# A minibinder on the basic face of a Tubby domain

The binder covers a surface rich in arginine and lysine, where loops, strands and a helix meet around a tyrosine and a histidine. This surface belongs to a Tubby C-terminal domain-containing protein from Eurotiales.

Target sequence: MESEPSTPDLPVNSPFEKGSSYELVSKGKLRAYEIHSPGPNSSPIYYIESNETLSKSKFDLLLHKGDSKNGVILGVAKRHLRGFTIGLGDPAGEIEGKPIIWEKLERPEKYSHKIYHFDFGKGEQRKTYTFRKSTGRTGRLKSMELRIGGVDEEDGELVAKWIGSSRWNMKNGSLFLADTVKKEQDQSAVREGHANDLEIIVYLTTFAVIESQVRRSKG

Starting minibinder, 94 residues: GKLIKMVLKGEKENAIKVANYLIELKEDNPDTPLYLKGSNLSDISSKDYPISVNYKIDSSDADYLDAEIDEEISKYAMKELYELMKELKVKIIQ

Predicted structure:
């Protein structure tokens, strides 16, 4: 008799002690990921619209603060053949005085969804971040780790990890962010009550990868 | 489900890339049947995959990839496959 694991298997004393939960919700024409803070008193923290037919936006993903599309847009993503173009901020006219940071999330192999990478940072602080399939005790859970370094730097600092809830189900699961992502918040953004740009791009790229996997799944 | 049969023709390197895409799709959909047969696919045989890869000897000008794909495969995955084949000049000939 076989039973499925009920929780992700993580190292003790990991920087990922508790993960945010996420769930893809579909209601009528609305399709979005709801992300909740970790722990027993979890609350909604982000809402990511995911709809190729959004008439109000030309973006495939829109990250909102809070629990709905009424929250402030923190970033956007547009899908293309090899990945996504990621924008940090709201490209609508409400932020014309604040330039949008544009980055690309790309697959180094056109024909594989096993590795994605993006660059982020300014000047000498610019780094490459790479998603790779993580090893799990089942071997078949949909999961990836995000590490600092390029495709040839597999031992870099772990920044984030996501794990779907089961072998087939990536429509809900867990996302774990390293404390360094949270603590490296832009000092100017912190005073304004916004998520830092590193945290924003980690959420957007992670859900771009998740959405790509969900869309490729047999129904 | 019902299988869709295709015969694909393209250069060896590109046919292998298409085959690897299909194998990855199978890994993402483990209960979905996928059958591949091609002349130069020995290095992607069923060693680590629940699929059968067969070979046939063809002319040196091109390689063939016979694929049988479950018609219930996501339409987004199939669209991506067709776009990839167009870029790689891998054509459906049957």
């Amino acid at each position: 008799m076989e039973s499925e694991p009920s929780t992700p298997d993580l190292p003790v004393n990991s920087p990922f002690e508790k993960g945010s939960s996420y769930e893809l919700v579909s209601k009528g024409k609305l399709r979005a990921y709801e992300i909740h803070s970790p722990g027993p008193n979890s609350s909604p923290i982000y809402y990511i619209e995911s709809n190729e037919t959004l008439s109000k936006s030309k973006f495939d993903l829109l990250l909102h603060k809070g629990d709905s599309k009424n929250g402030v847009i923190l970033g956007v993503a547009k899908r293309h053949l090899r990945g996504f173009t990621i924008g940090l901020g709201d490209p609508a006219g409400e932020i014309e005085g604040k330039p949008i940071i544009w980055e690309k999330l790309e697959r180094p192999e056109k024909y594989s969804h096993k590795i994605y990478h993006f660059d982020f940072g300014k000047g000498e602080q610019r780094k490459t971040y790479t998603f790779r399939k993580s090893t799990g005790r089942t071997g078949r859970l949909k999961s990836m780790e995000l590490r600092i370094g390029g495709v040839d730097e597999e031992d870099g600092e772990l920044v984030a990890k996501w794990i779907g809830s089961s072998r087939w189900n990536m429509k809900n699961g867990s996302l774990f962010l390293a404390d360094t992502v949270k603590k490296e918040q832009d000092q100017s953004a912190v005073r304004e009550g916004h998520a830092n740009d590193l945290e924003i791009i980690v959420y957007l790229t992670t859900f771009a990868v998740i959405e790509s996997q969900v869309r490729r799944s047999k129904g | 489900g019902k299988l869709i049969k295709m015969v694909l023709k393209g250069e060896k390197e590109n046919a292998i890339k298409v085959a690897n895409y299909l194998i990855e799709l199978k890994e993402d959909n483990p209960d979905t049947p996928l059958y591949l047969k091609g002349s130069n696919l020995s290095d992607i045989s069923s060693k680590d995959y629940p699929i059968s890869v067969n070979y046939k000897i063809d002319s040196s000008d091109a390689d063939y990839l016979d694929a049988e794909i479950d018609e219930e495969i996501s339409k987004y995955a199939m669209k991506e496959l067709y776009e990839l084949m167009k870029e790689l000049k891998v054509k459906i000939i049957q």

All structures here are modeled, so read every effect on binding as a prediction rather than a measurement. Each design is built on and compared with the best so far, called the template. Target residues are labeled as such; all others are the binder's.

## The faces of helices 1 and 3

The first design combines K17V, E24D and E83W, which are predicted to destabilize the complex. In the template's helix 1, K17 rests on target Y111, while E24 hydrogen-bonds to target S112 and the backbone of target H113 and pairs with target R216. E83, in helix 3, has no steady partner. The shorter aspartate may not span E24's network, but the variant cannot be placed reliably, so its contacts are unknown.

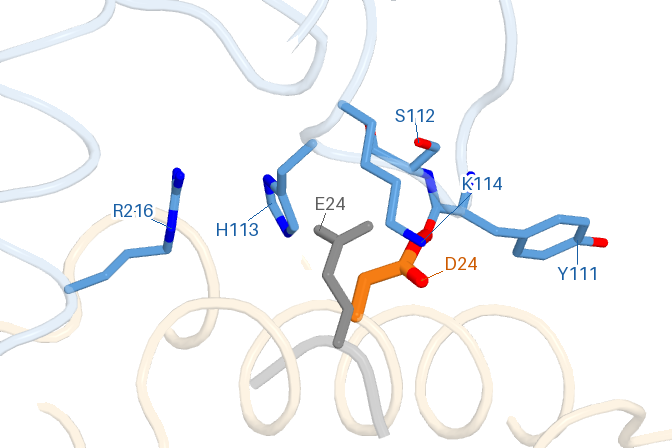
E24D is shown with the old side chain gray, the new one orange, and target Y111, S112, H113, K114 and R216 blue. Here and below, any dashes link polar atoms that lie close in one sampled model; some don't hold up in repeat predictions, and the text doesn't count them.

For S42E, A77S and M85I, the prediction is that binding goes down. Neither S42 in helix 2 nor M85 in helix 3 steadily touches the target, and A77 only grazes target R216. No trustworthy bound model emerges, and these sparse contacts do not explain the loss.

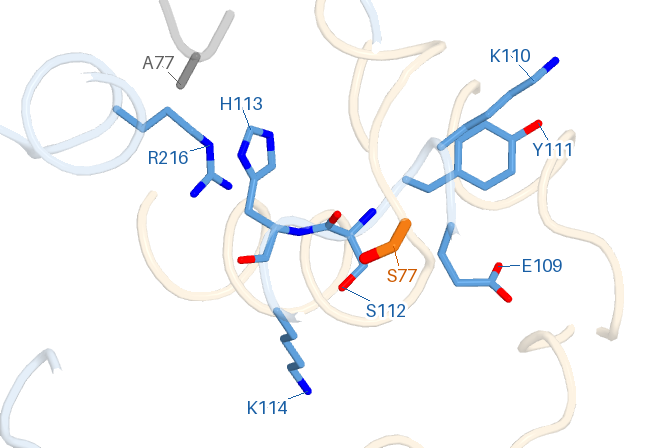
A77S is overlaid on the template's pose, near target Y111, H113 and R216.

With N20M and L88V, computed binding weakens relative to the template. N20 in helix 1 has no regular partner, whereas L88 in helix 3 lies against target Y111. Valine might fall short of that ring, though the variant's placement is uncertain and neither substitution is isolated.

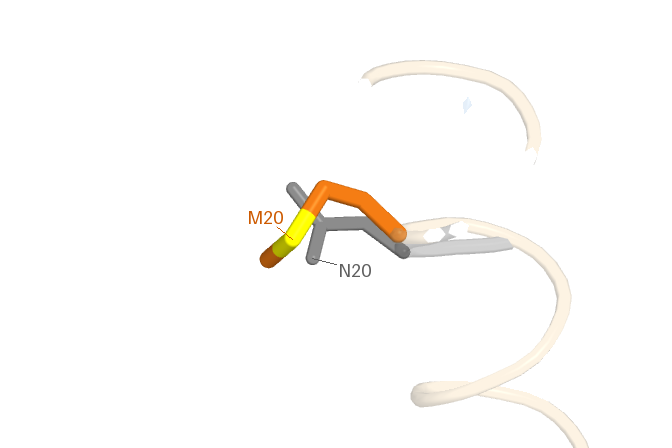
N20M is overlaid on the template's pose, with no target residue close enough to draw.

Together, E24W, D28S and N29H are expected to destabilize the complex. They replace E24, the D28 carboxylate that pairs with target K142 and R216, and the loop asparagine that hydrogen-bonds to the backbone of target R216 and K218. The new contacts are unresolved, but losing acids beside so basic a surface is a plausible cost.

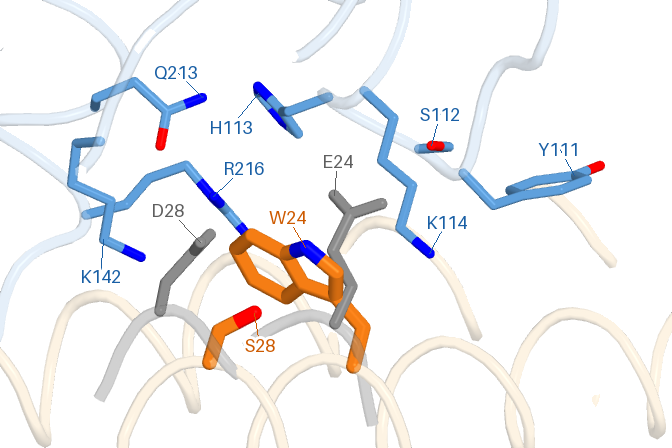
E24W and D28S are overlaid on the template's pose, near target S112, K114, K142 and R216.

The call for E27L, E80R and E87A is that predicted binding falls. Each glutamate makes salt bridges in the template: E27 with target K114, E80 with target R107 and R216, and E87 with target K110. No dependable pose results. Leucine and alanine cannot pair charges, and R80 would probably repel the target's arginines.

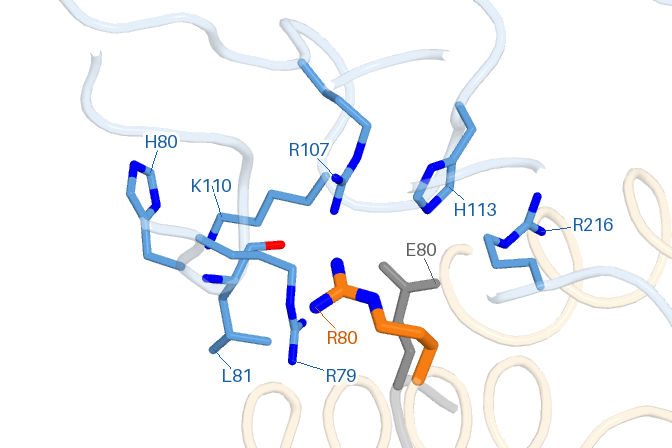
E80R is overlaid on the template's pose, near target R107, H113 and R216.

A design carrying E24V, Y49L and E83F has weaker modeled binding than the template. Of the replaced residues, only E24 steadily engages the target, and a valine side chain cannot supply its hydrogen bonds. That may explain the result, although there is no reliable bound structure to check.

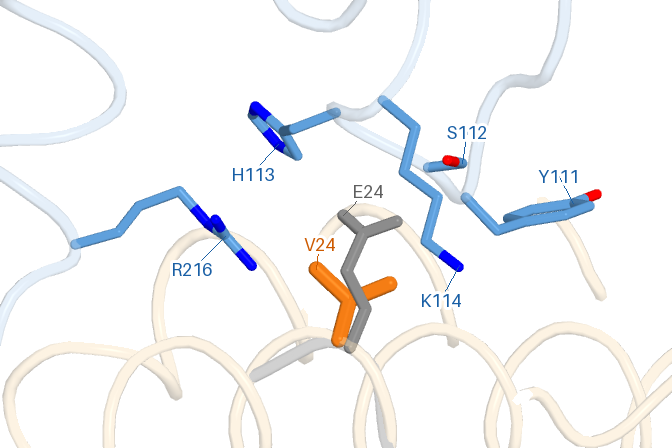
E24V is overlaid on the template's pose, near target S112, H113, K114 and R216.

## Strand 3 and the adjoining loop

D70A and E72Y leave the complex's predicted stability about unchanged, and the template stays. D70 in strand 3 and E72 in the loop both form salt bridges with target K218. Afterward, A70 reaches that lysine through a backbone hydrogen bond, Y72 merely brushes it, and S74 gains a hydrogen bond to the backbone of target R216. These bonds may offset the lost charge pairs.

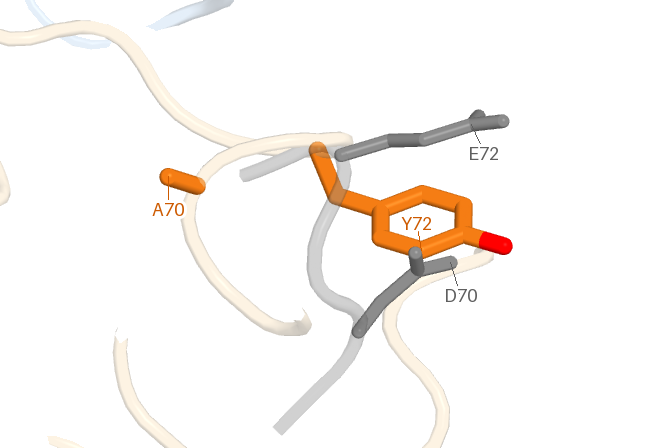
E72Y and D70A are shown with the old binder overlaid on the new pose and no target residue close enough to draw.

For D66N and E72D, the prediction is that binding rises sharply. Position 66, in strand 3, has no steady target contact before or after. D72 still leans on target K218 but lacks the glutamate's salt bridge. Elsewhere, D31 gains a salt bridge with target R167, while E27 loses a backbone hydrogen bond to target K142 and N29 stops packing against target S217. These shifts do not readily explain so large a gain. This design becomes the template.

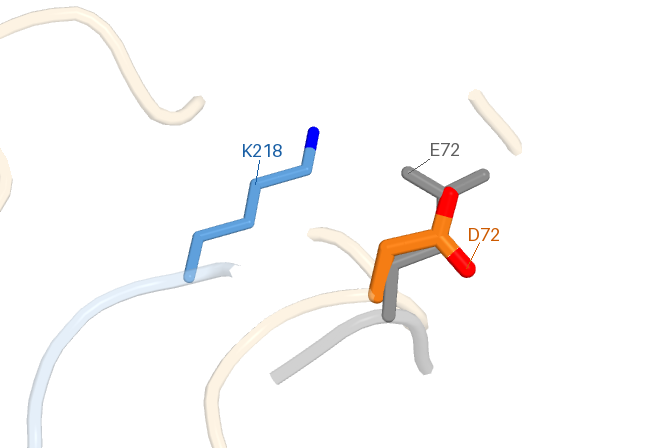
E72D is shown beside target K218.

## Around the target's tyrosine loop

With E24Q, E80H and E87W, computed binding is far weaker than the new template's. E24 and E80 hydrogen-bond to this loop and pair with target arginines, while E87 pairs with target K110 and hydrogen-bonds to target Y111. The variant has no convincing placement. All three replacements remove negative charge, a likely cost here.

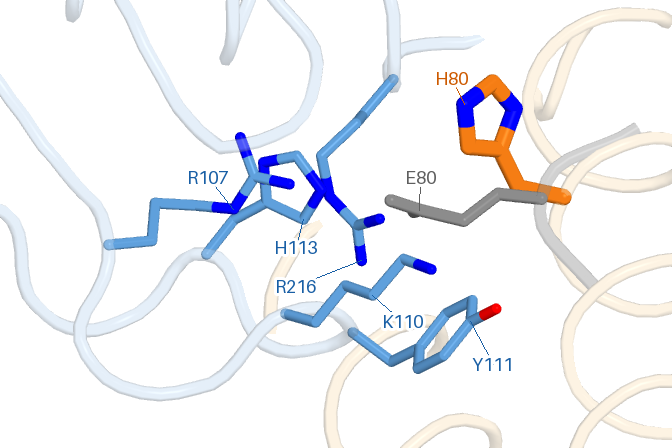
E80H is overlaid on the template's pose, near target R107, Y111, H113 and R216.

N20M, S46K and I57P are predicted to stabilize the complex. Unlike N20, M20 packs against target Y111, and its flexible, nonpolar side chain suits an aromatic ring. Loop positions 46 and 57 remain without steady partners. K17, Y76 and A77 gain packing against target Y111, R79 and R216, respectively, while D28 lets go of target K133 and K142, and D31 of target R167.

The methionine is a plausible contributor, but it is not isolated. Its poorer showing alongside L88V suggests that the accompanying substitutions matter. All three changes pass into the template.

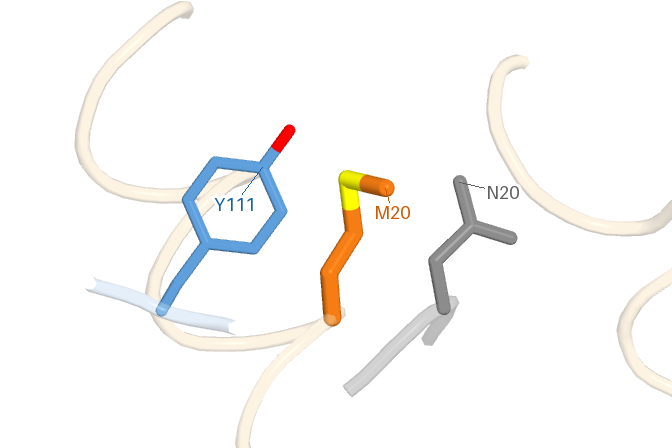
N20M is shown beside target Y111.

## The start of helix 3 and its neighbors

The call for S74Y and Y76Q is that predicted binding drops steeply. Loop residue S74 hydrogen-bonds to the backbone of target R215 and nestles against target R216, whereas Y74 holds no steady contact. Y76 lies against target R79, R215 and R216, whereas Q76 only skims the surface. A77's packing and a salt bridge from E83 to target R79 also disappear, and new contacts with target R216 and K218 evidently do not compensate. This patch seems to suit a small hydrogen-bonding residue beside a broad ring.

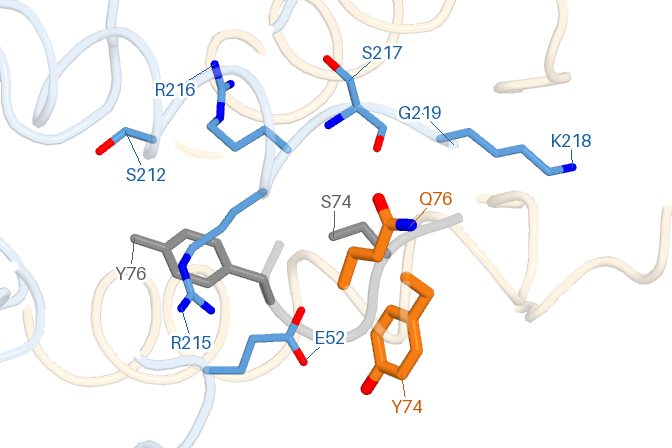
Y76Q and S74Y are shown near target R215, R216, S217 and K218.

With E24T, S74D and A77D, modeled binding weakens greatly relative to the template. Threonine may be too short to reach E24's partners, and the aspartates replace small residues tucked against target R216. No reliable pose shows what happens instead, but adding acids near an arginine is evidently no guarantee of improvement.

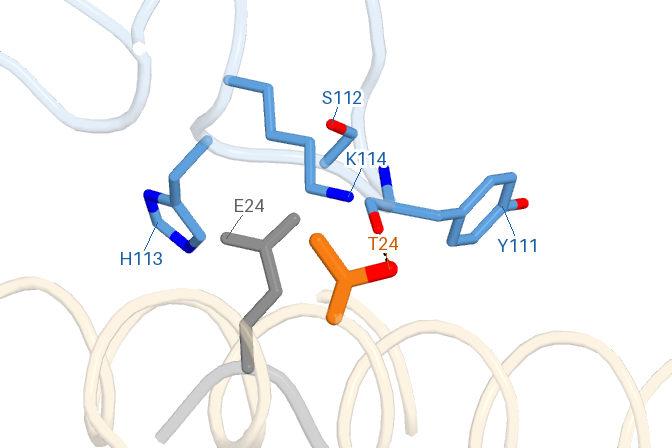
E24T is shown with target Y111, S112, H113 and K114.

D28T, L84F and L88Y are expected to destabilize the complex severely. In the template, D28 hydrogen-bonds to target Q213 and pairs with target R216, L84 sits against target K110 and Y111, and L88 grazes target K110. Threonine removes a charge and the aromatic rings may crowd the target's loop, although the variant's contacts remain undetermined.

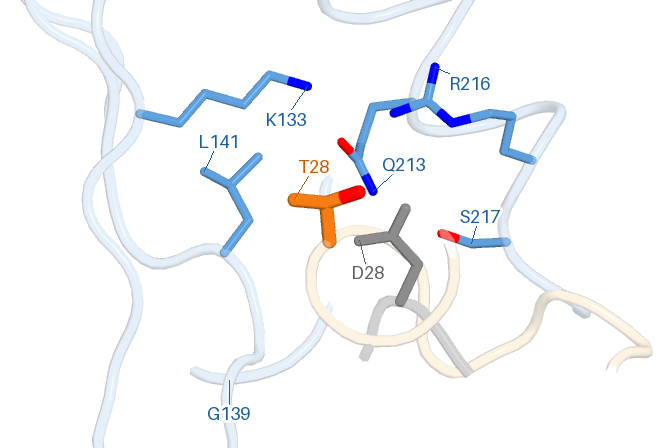
D28T is overlaid on the template's pose, near target K133, Q213 and R216.

For D72Y and S74H, the prediction is that binding falls sharply. D72 has only a glancing contact with target K218, while S74 bonds to the target's backbone. The variant cannot be positioned with confidence. Because tyrosine at 72 is tolerated in an earlier design, suspicion falls on enlarging S74, though the backgrounds differ.

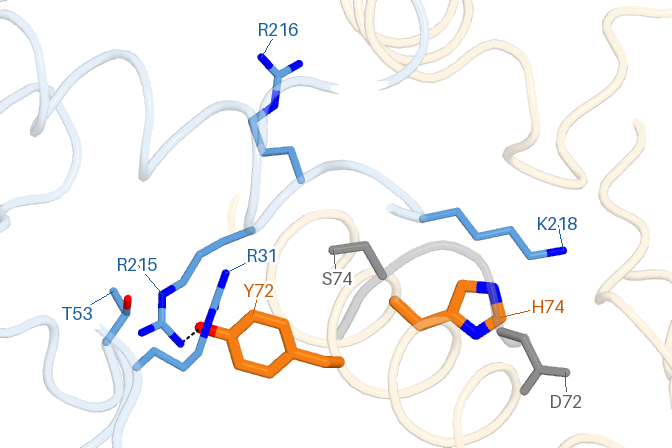
S74H and D72Y are shown near target R215, R216 and K218.

## The helical faces and flanking loops

Y49D, E80I and E87F give far weaker computed binding than the template. Loop residue Y49 only brushes target K114. E80, however, pairs with target R107 and hydrogen-bonds to target H113, and E87 pairs with target K110 while touching target L81. The new arrangement is uncertain, but nonpolar side chains cannot reproduce those polar bonds, which probably contributes.

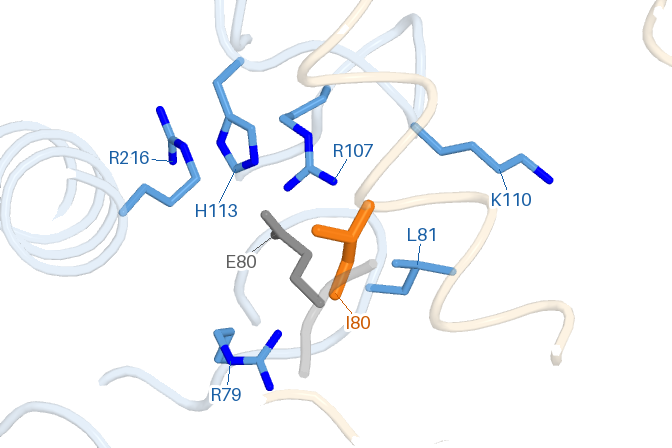
E80I is overlaid on the template's pose, near target R107, K110 and H113.

M20E, E24D and P50T are predicted to destabilize the complex greatly. A charge replaces the methionine on target Y111, and the acid that reaches target S112 and H113 is shortened. Loop residue P50 has no steady partner. Either helix 1 substitution could be costly, but there is no credible bound model to distinguish them.

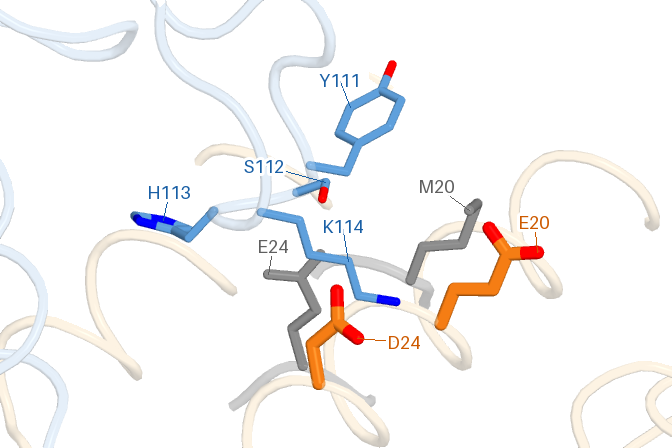
E24D and M20E are shown with target Y111, S112, H113 and K114.

The call for K17V, D48S and D72Q is that predicted binding goes down. V17 keeps the lysine's packing against target Y111, and loop position 48 still has no steady contact. Q72 turns a light touch on target K218 into packing and a hydrogen bond, but D70 loses its salt bridge to that lysine and A77 its packing against target R216. Those losses may outweigh the local gain.

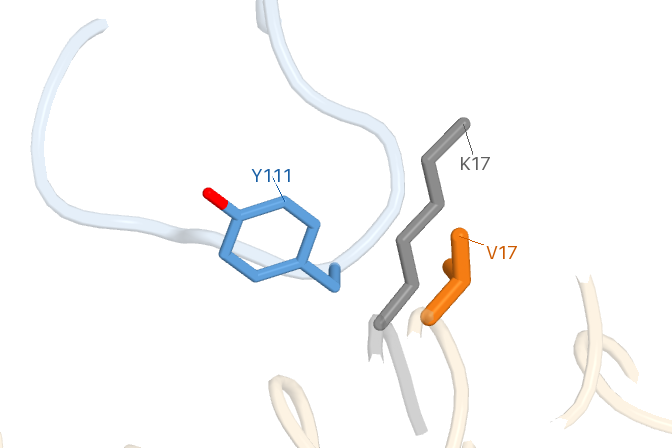
K17V is shown beside target Y111.

## The interface as a whole

The best design carries N20M, S46K, I57P, D66N and E72D, and is predicted to bind far better than the starting minibinder.

Its sequence: GKLIKMVLKGEKENAIKVAMYLIELKEDNPDTPLYLKGSNLSDISKKDYPISVNYKPDSSDADYLNAEIDEDISKYAMKELYELMKELKVKIIQ

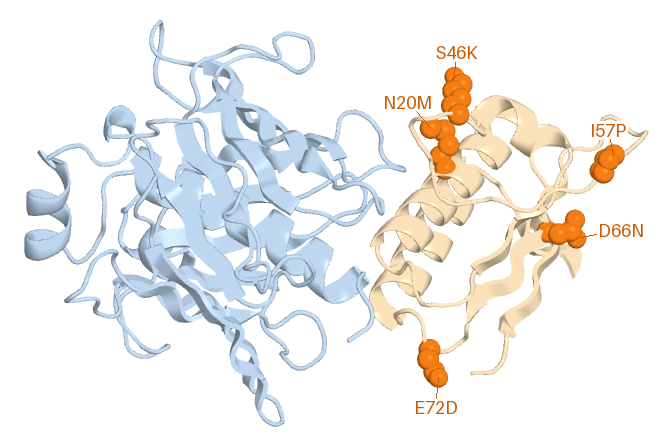
The whole final complex is shown with the target pale blue, the binder pale orange, and side chains that differ from the start as orange spheres.

The predictions favor well-placed acids against this basic surface. In the final model, E27, D28, D31 and D70 pair with target K114, R216, R140 and K218, respectively, and E80, E83 and E87 with target R107, R79 and K110. Position 24 appears to need glutamate's reach to target S112 and H113, while N29's amide bonds to the target's backbone.

They also favor packing around target Y111, supplied by K17, M20, Y21 and L84. Against the target's helix, they prefer a small hydrogen-bonding serine at 74, an aromatic ring at 76 and a compact alanine at 77. A short aspartate at 72 accompanies the largest predicted gain, for reasons the contacts leave unclear.

Because every design changes several residues, these preferences for single positions are inferences. Taken together, the predictions argue against stripping the helices of their interface acids, shortening E24, enlarging S74, putting an acid at 20, or resizing L84 and L88.